Fitting a minibinder to a bacterial calcium-binding protein

How can a small helical protein grip a surface of strands and loops where tyrosine rings sit among asparagines and acidic side chains? Rings offer flat faces to cover, while polar groups need partners to replace the water they lose. That is the problem a bacterial calcium-binding protein poses to this 86-residue minibinder.

Target sequence: GYGGNDTLRGDAGADTVYGGDGNDSIDGGADNDYLYGEAGDDRLLGGSGNDTLYGGNGNDTLEGGAGNDYLVGNEGSDTYVFNSGWGQDSIYNYDTSTGRSDVIAFGDGIATDQLWFRRVNADLEVSVIGSTDKTTISNWYSGAAYHVDQFTTADGKRLLDTQVDSLVQAMASFSPPASGQSTLPQNYRDALESVIAANWK

Starting binder: EKKINLLKDLSPEDKAKLIKLGKEALKEELPEDYMHKHMDKIPVPLMKLIRKKVDEVKGDGNLMTKFLEQAMEQIFEEAKKELEKE

In silico complex, binder last:
């Protein structure tokens, strides 16, 4: 679609969809899709499959859906949405715009004490305890331009980018909880509960 | 460490688009910053090629970013060669 606020759906199979100018809503559907919001405040939903989402300019909302998705908000204040079952996604968030407010928003059922923060080389990795759900924020430790500004949970808690390393450092003393454990073991909780509560406000 | 030549498998037309993008970036004070801001201008065939290579080794989006960064380095090297001929 071109100009105006459009609602676009991809066909079956791997699709490339361009929103064009205007505030668009794009749903990739099934299979591996490539979604380009371009200009405007767009909403991109990858659906199932391994999708690639480019928000473009403007304040965009990107939800990869199920599968292993690659999410690029570009400039503007963008929101990356993660609901349980999102798989293993990556975010490339390079944003030097003044006044930006980039957000990773975790959906219902994802509590602050279920999120595990880990540095992997230059990247920040955030995973759900007991799940294979994981997102990697590329090059987080290469510069502030790669950060999102905050993480949110559906119950209203917020973690600022400047508070992430408190969690990473505290969690680095432990191995991530084993697959199949949905809550922190007691010894982990004894060590981490106060740090989590102090930083997620 | 041996880099994978990502530009070799592209059509001449797509490779030319990438070299043009690299030349535009090299005119900027911060060429790498320019490339990062224009990730959405990378031709879909390169993204499909990278996704295919990542899938072949059962990799994830981390490997997607790594291959894209390698492609950018290769684009800069080819663009520099083209500018030296001008």

Every structure and effect described here is computed rather than measured. Each mutant is built on the current lead, the best design so far, and compared with it. Residues belong to the binder unless assigned to the target.

Problem: K48 rests against target Y34. After K to R at position 48, how well does the binder bind?

Solution: Probably about as well as before, so K stays. R meets the same ring, suggesting that either long side chain serves.

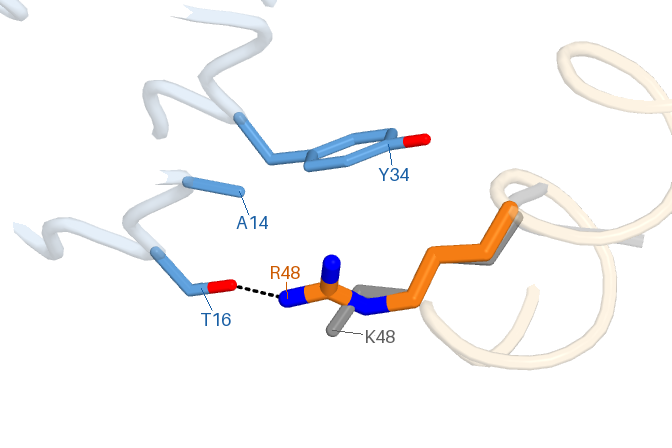
K to R at position 48, with the old side chain gray, the new one orange and target A14, T16 and Y34 blue. Each close-up shows one of several predicted models, with close polar atoms joined by dashes; the text follows the consensus of the predictions, so the two can differ.

Problem: D40 touches target Y54, and K48 target Y34. Will D to E at position 40 with K to Q at position 48 strengthen binding?

Solution: No, predicted binding is about as strong, and neither is kept. E40 hydrogen-bonds to target N74. Q48 still meets target Y34, so that contact seems not to need a charge.

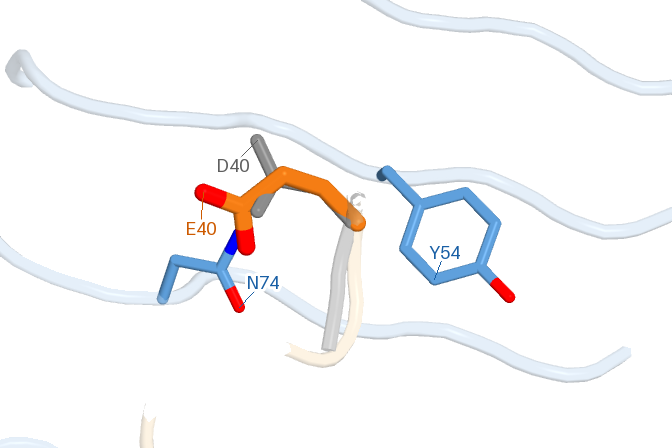
D to E at position 40, beside target Y54 and N74.

Problem: D40 lies against target Y54, while T65 hydrogen-bonds to target Y70 and S138. With D to A at position 40 and T to Y at position 65, does binding drop?

Solution: No, it is predicted to climb, and this becomes the current lead. A40 makes little contact, but Y65 nestles against target Y70, Y92 and S138 and hydrogen-bonds to target N139. A ring among rings plausibly helps, though neither mutation is tested alone.

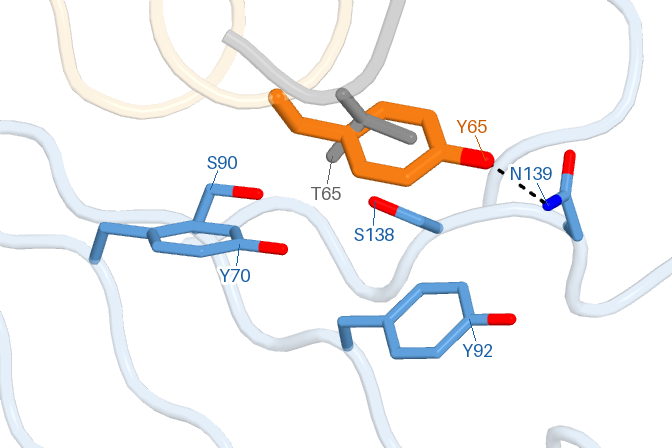
T to Y at position 65, among target Y70, Y92, S138 and N139.

Problem: D55, in helix 3, hydrogen-bonds to target N32 and N50. Does D to E at position 55 outperform the current lead?

Solution: No, it is predicted to underperform badly and is dropped. The mutant cannot be placed reliably on the target, so contacts offer no explanation.

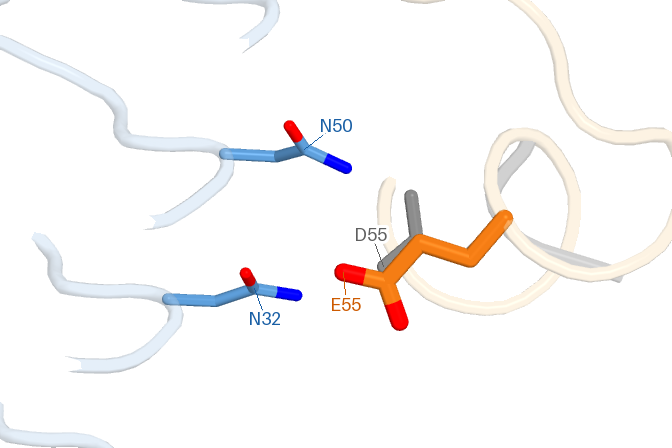
D to E at position 55, laid onto the earlier design's pose near target N32 and N50.

Problem: Loop residue D60 forms a salt bridge with target K134. How does binding fare after D to N at position 60?

Solution: Probably far worse, so D stays. The neutral amide hydrogen-bonds to target Q88 instead, apparently a poor substitute for paired charges.

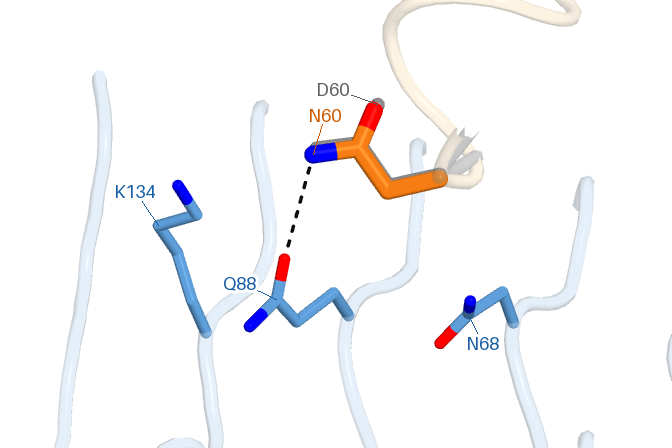
D to N at position 60, near target N68, Q88 and K134.

Problem: K48 touches target Y34, R51 bonds to the backbone of target D51 and N68, and Y65 meets target Y70 and Y92. Will K to T at position 48, R to M at position 51 and Y to A at position 65 tighten binding?

Solution: No, predicted binding is far weaker, and the mutant is discarded. No dependable arrangement emerges. Removing both the arginine's hydrogen bonds and the tyrosine's ring may be too much.

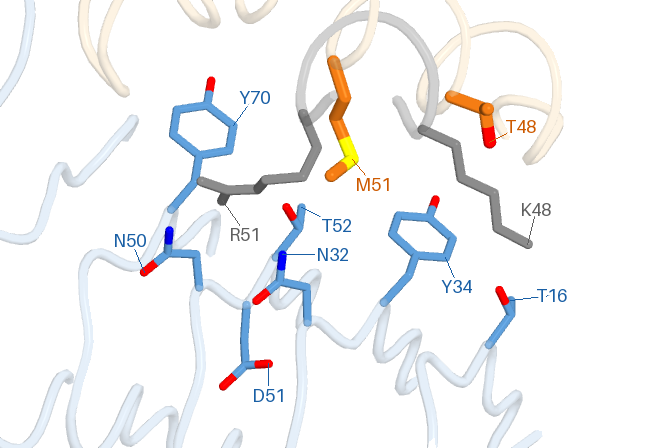
R to M at position 51 and K to T at position 48, near target Y34, N50 and D51.

Problem: Loop residue L30 has no lasting contact with the target. With L to N at position 30, does binding drop?

Solution: No, modelled binding climbs, and N30 is carried forward. It only grazes target Y94 and Y146, but H36 trades those rings for a hydrogen bond to target Y70, and D33 settles against target Y94. The benefit may be indirect.

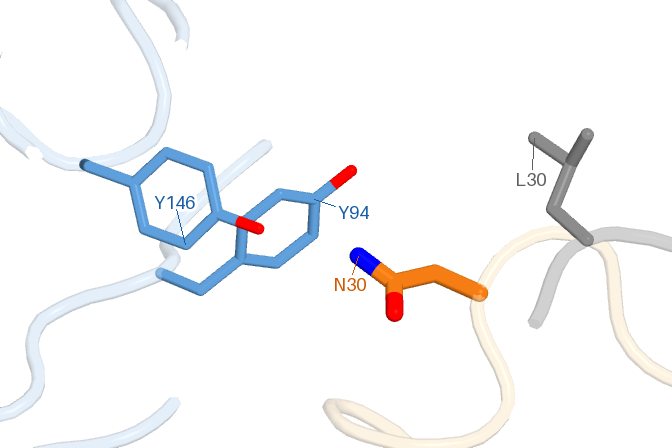
L to N at position 30, near target Y94 and Y146, with the old binder laid onto the new pose.

Problem: M39 leans on target Y54, and the G59 backbone bonds to target N68. Does M to V at position 39 with G to Y at position 59 beat the current lead?

Solution: No, it falls far behind in the prediction and is dropped. V39 still reaches target Y54, but Y59 finds no stable partner. The loop may need glycine's flexibility, though V39 could share the blame.

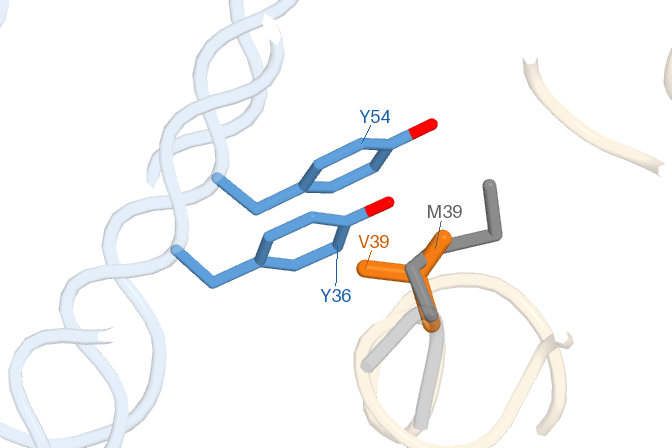
M to V at position 39, beside target Y36 and Y54.

Problem: G61, starting helix 4, shares a backbone-to-backbone hydrogen bond with target Q88. After G to R at position 61, how well does the binder bind?

Solution: Probably less well, so G stays. R61 also bonds to target Q88 but brings positive charge near target K134, and the D60 salt bridge disappears. Disturbing this turn is the likely cost.

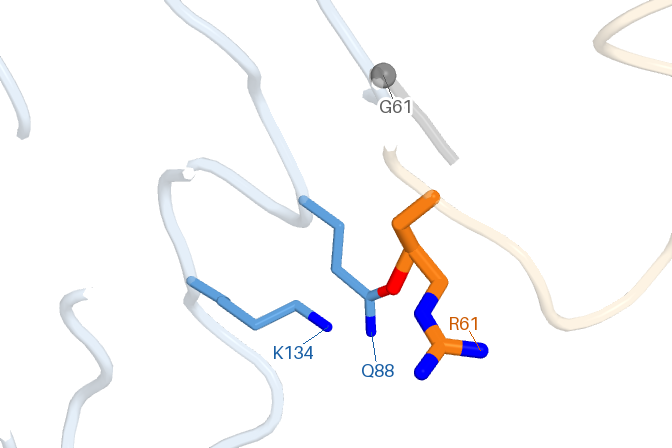
G to R at position 61, near target Q88 and K134, with the old binder laid onto the new pose.

Problem: H36 and Y65 both contact target Y70 and Y92, and G59 bonds to target N68. Will H to D at position 36, G to S at position 59 and Y to W at position 65 strengthen the grip?

Solution: No, the computed grip is far weaker, and none is kept. W65 retains both rings, but D36 leaves target Y70, and the backbone bonds at positions 59 and 61 vanish. Any of these losses could matter.

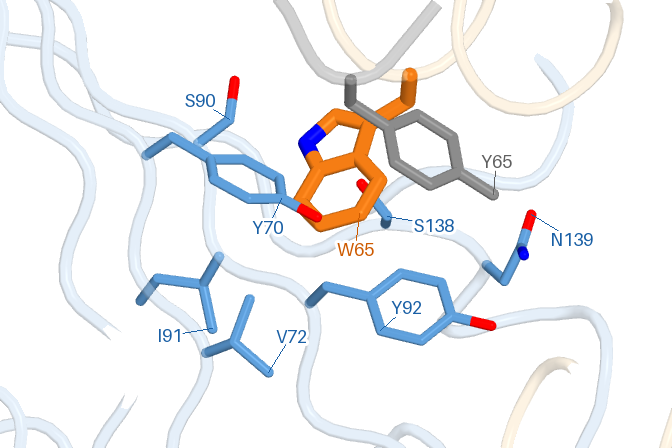
Y to W at position 65, among target Y70, Y92, S138 and N139.

Problem: D55 still bonds to target N32 and N50. With D to E at position 55, now alongside N30, does binding drop?

Solution: No, it is predicted to hold steady, and D stays. E55 keeps both bonds. Given its earlier collapse, tolerance for the longer acid seems to depend on the surrounding design.

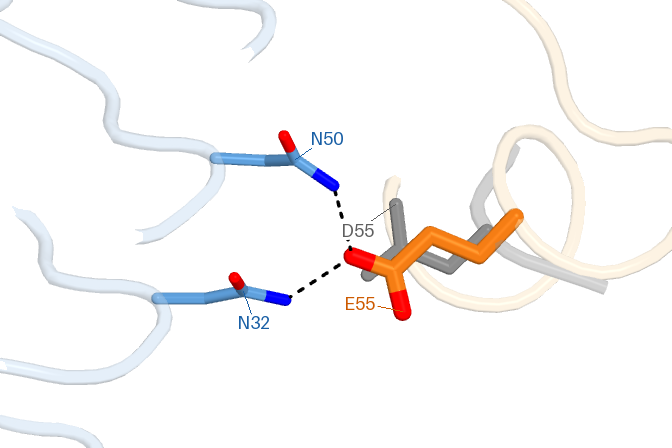
D to E at position 55, beside target N32 and N50.

Problem: H36 hydrogen-bonds to target Y70, and K37 pairs with the charge of target E75. Does H to F at position 36 with K to H at position 37 outperform the current lead?

Solution: No, it is predicted to do far worse and is dropped. F36 touches target Y70 and Y92 without the hydrogen bond, and H37 reduces the salt bridge to a hydrogen bond. Ring contact alone appears insufficient.

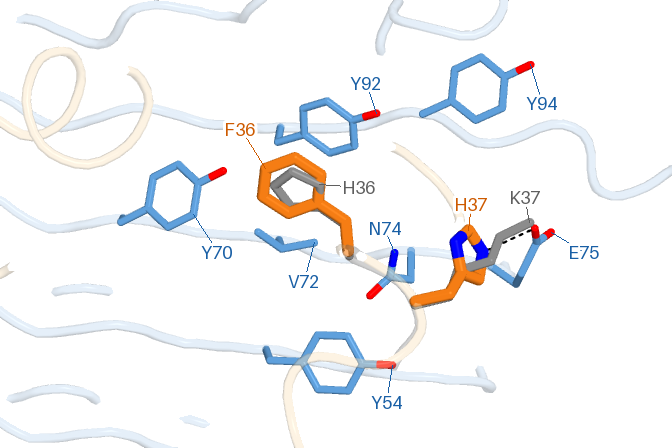
H to F at position 36 and K to H at position 37, near target Y70, E75 and Y92.

Problem: In helix 4, N62 touches target T136 and L68 target Y70. How well does the binder bind after N to Q at position 62 and L to M at position 68?

Solution: Probably about as well, so neither is adopted. M68 keeps its contact, and Q62 bonds to target S90, D123 and S138, perhaps merely replacing bonds to water.

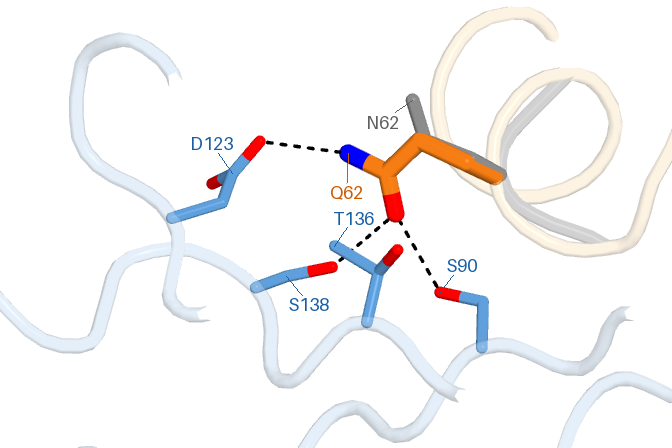
N to Q at position 62, among target S90, D123, T136 and S138.

Problem: K48 meets target Y34, G61 bonds to target Q88, and Y65 lies against target Y70 and Y92. Will K to R at position 48, G to P at position 61 and Y to T at position 65 strengthen binding?

Solution: No, expected binding is weaker, and the current lead stands. R48 keeps its contact, but proline has no backbone hydrogen to donate, and T65 loses target Y70 and N139. Both changes may contribute.

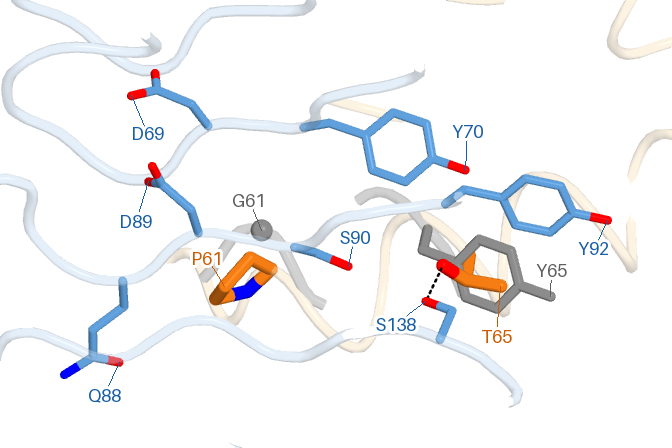
Y to T at position 65 and G to P at position 61, near target Y70, Q88 and Y92.

Problem: D33 touches target Y94 near the like charge of target E75, A40 meets target Y18 and Y36, and L49 has no regular target partner. With D to N at position 33, A to D at position 40 and L to N at position 49, does binding drop?

Solution: No, predicted binding climbs, and all three are kept. N33 hydrogen-bonds to target Y92 and Y146, while D40 returns to target Y54, close to acidic target E38. Trading repulsion for bonds at position 33 is a plausible but unisolated cause.

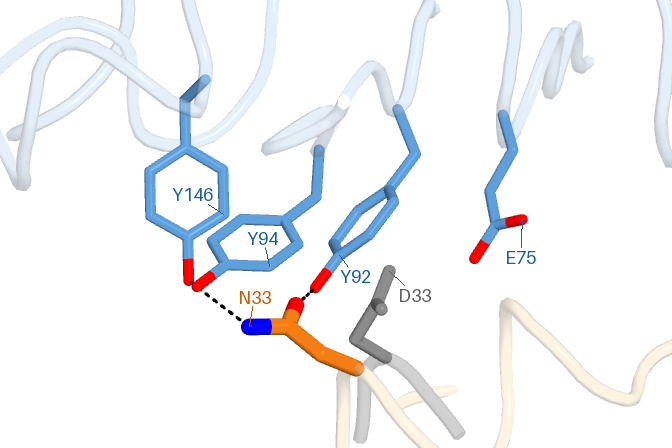
D to N at position 33, among target E75, Y92, Y94 and Y146.

Problem: H36 bonds to target Y70, and K37 forms its salt bridge with target E75. Does H to I at position 36 with K to N at position 37 beat the current lead?

Solution: No, it is predicted to underperform and is set aside. I36 still touches target V72 and Y92, and N37 meets target N74, but both of those polar links are gone, which probably explains the decline.

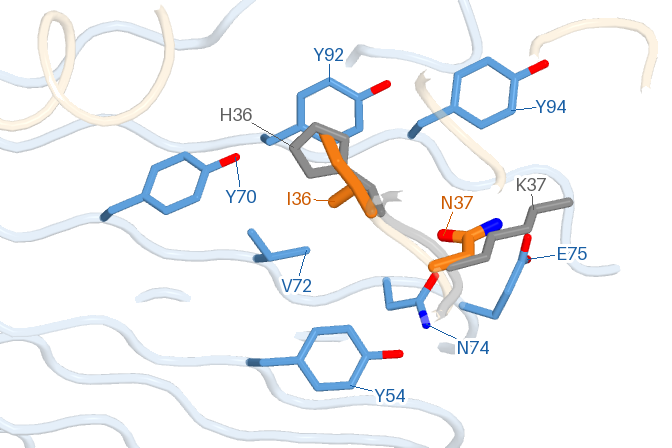
H to I at position 36 and K to N at position 37, near target Y70, V72, E75 and Y92.

Problem: R51 bonds to the backbone of target N50, D51 and N68, D55 bonds to target N32 and N50, and M64 covers target Y70. How does binding fare after R to N at position 51, D to N at position 55 and M to L at position 64?

Solution: Probably far worse, so none is kept. L64 holds its contact, but N51 bonds only to target N32, which N55 just brushes. Asparagine seems too short to replace the arginine, though the effects cannot be separated.

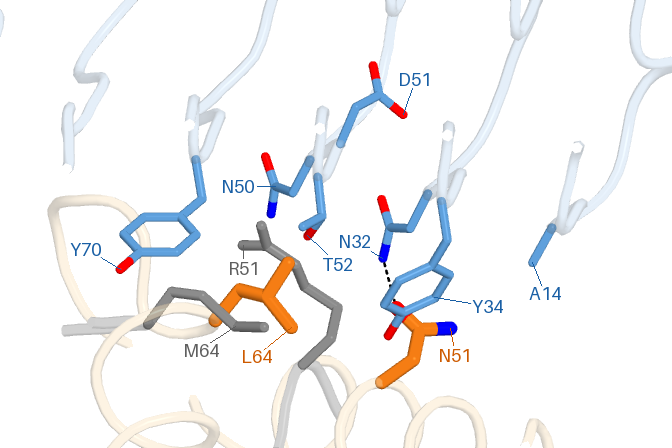
R to N at position 51 and M to L at position 64, near target N32, N50, D51 and Y70.

The best design carries N at positions 30, 33 and 49 and Y at position 65. Its interface is modelled with confidence, and it is predicted to bind far better than the start.

Final binder: EKKINLLKDLSPEDKAKLIKLGKEALKEENPENYMHKHMDKIPVPLMKNIRKKVDEVKGDGNLMYKFLEQAMEQIFEEAKKELEKE

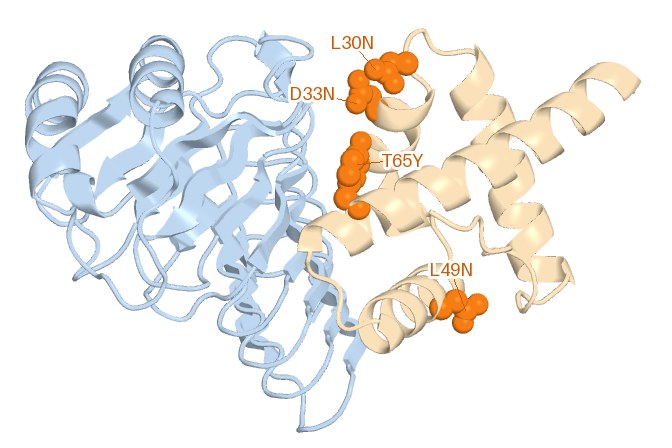
The final complex, with the target pale blue, the binder pale orange and side chains that differ from the start as orange spheres.

What does this target want? The predictions favor side chains that both cover its tyrosines and make hydrogen bonds: Y65 and H36 around target Y70 and Y92, with neutral N30 and N33 near target Y146. M39, V44, M47, M64 and L68 supply nonpolar cover. The favored polar anchors are K37 opposite target E75, D60 opposite target K134, a long R51 reaching the target backbone and an acid at position 55, most safely D.

Positions 48, 62 and 68 appear to tolerate similar side chains. The predictions discourage neutralizing D60 or replacing G61 and, on the evidence of combined mutations only, replacing G59 or stripping the polar links from positions 36, 37 and 51.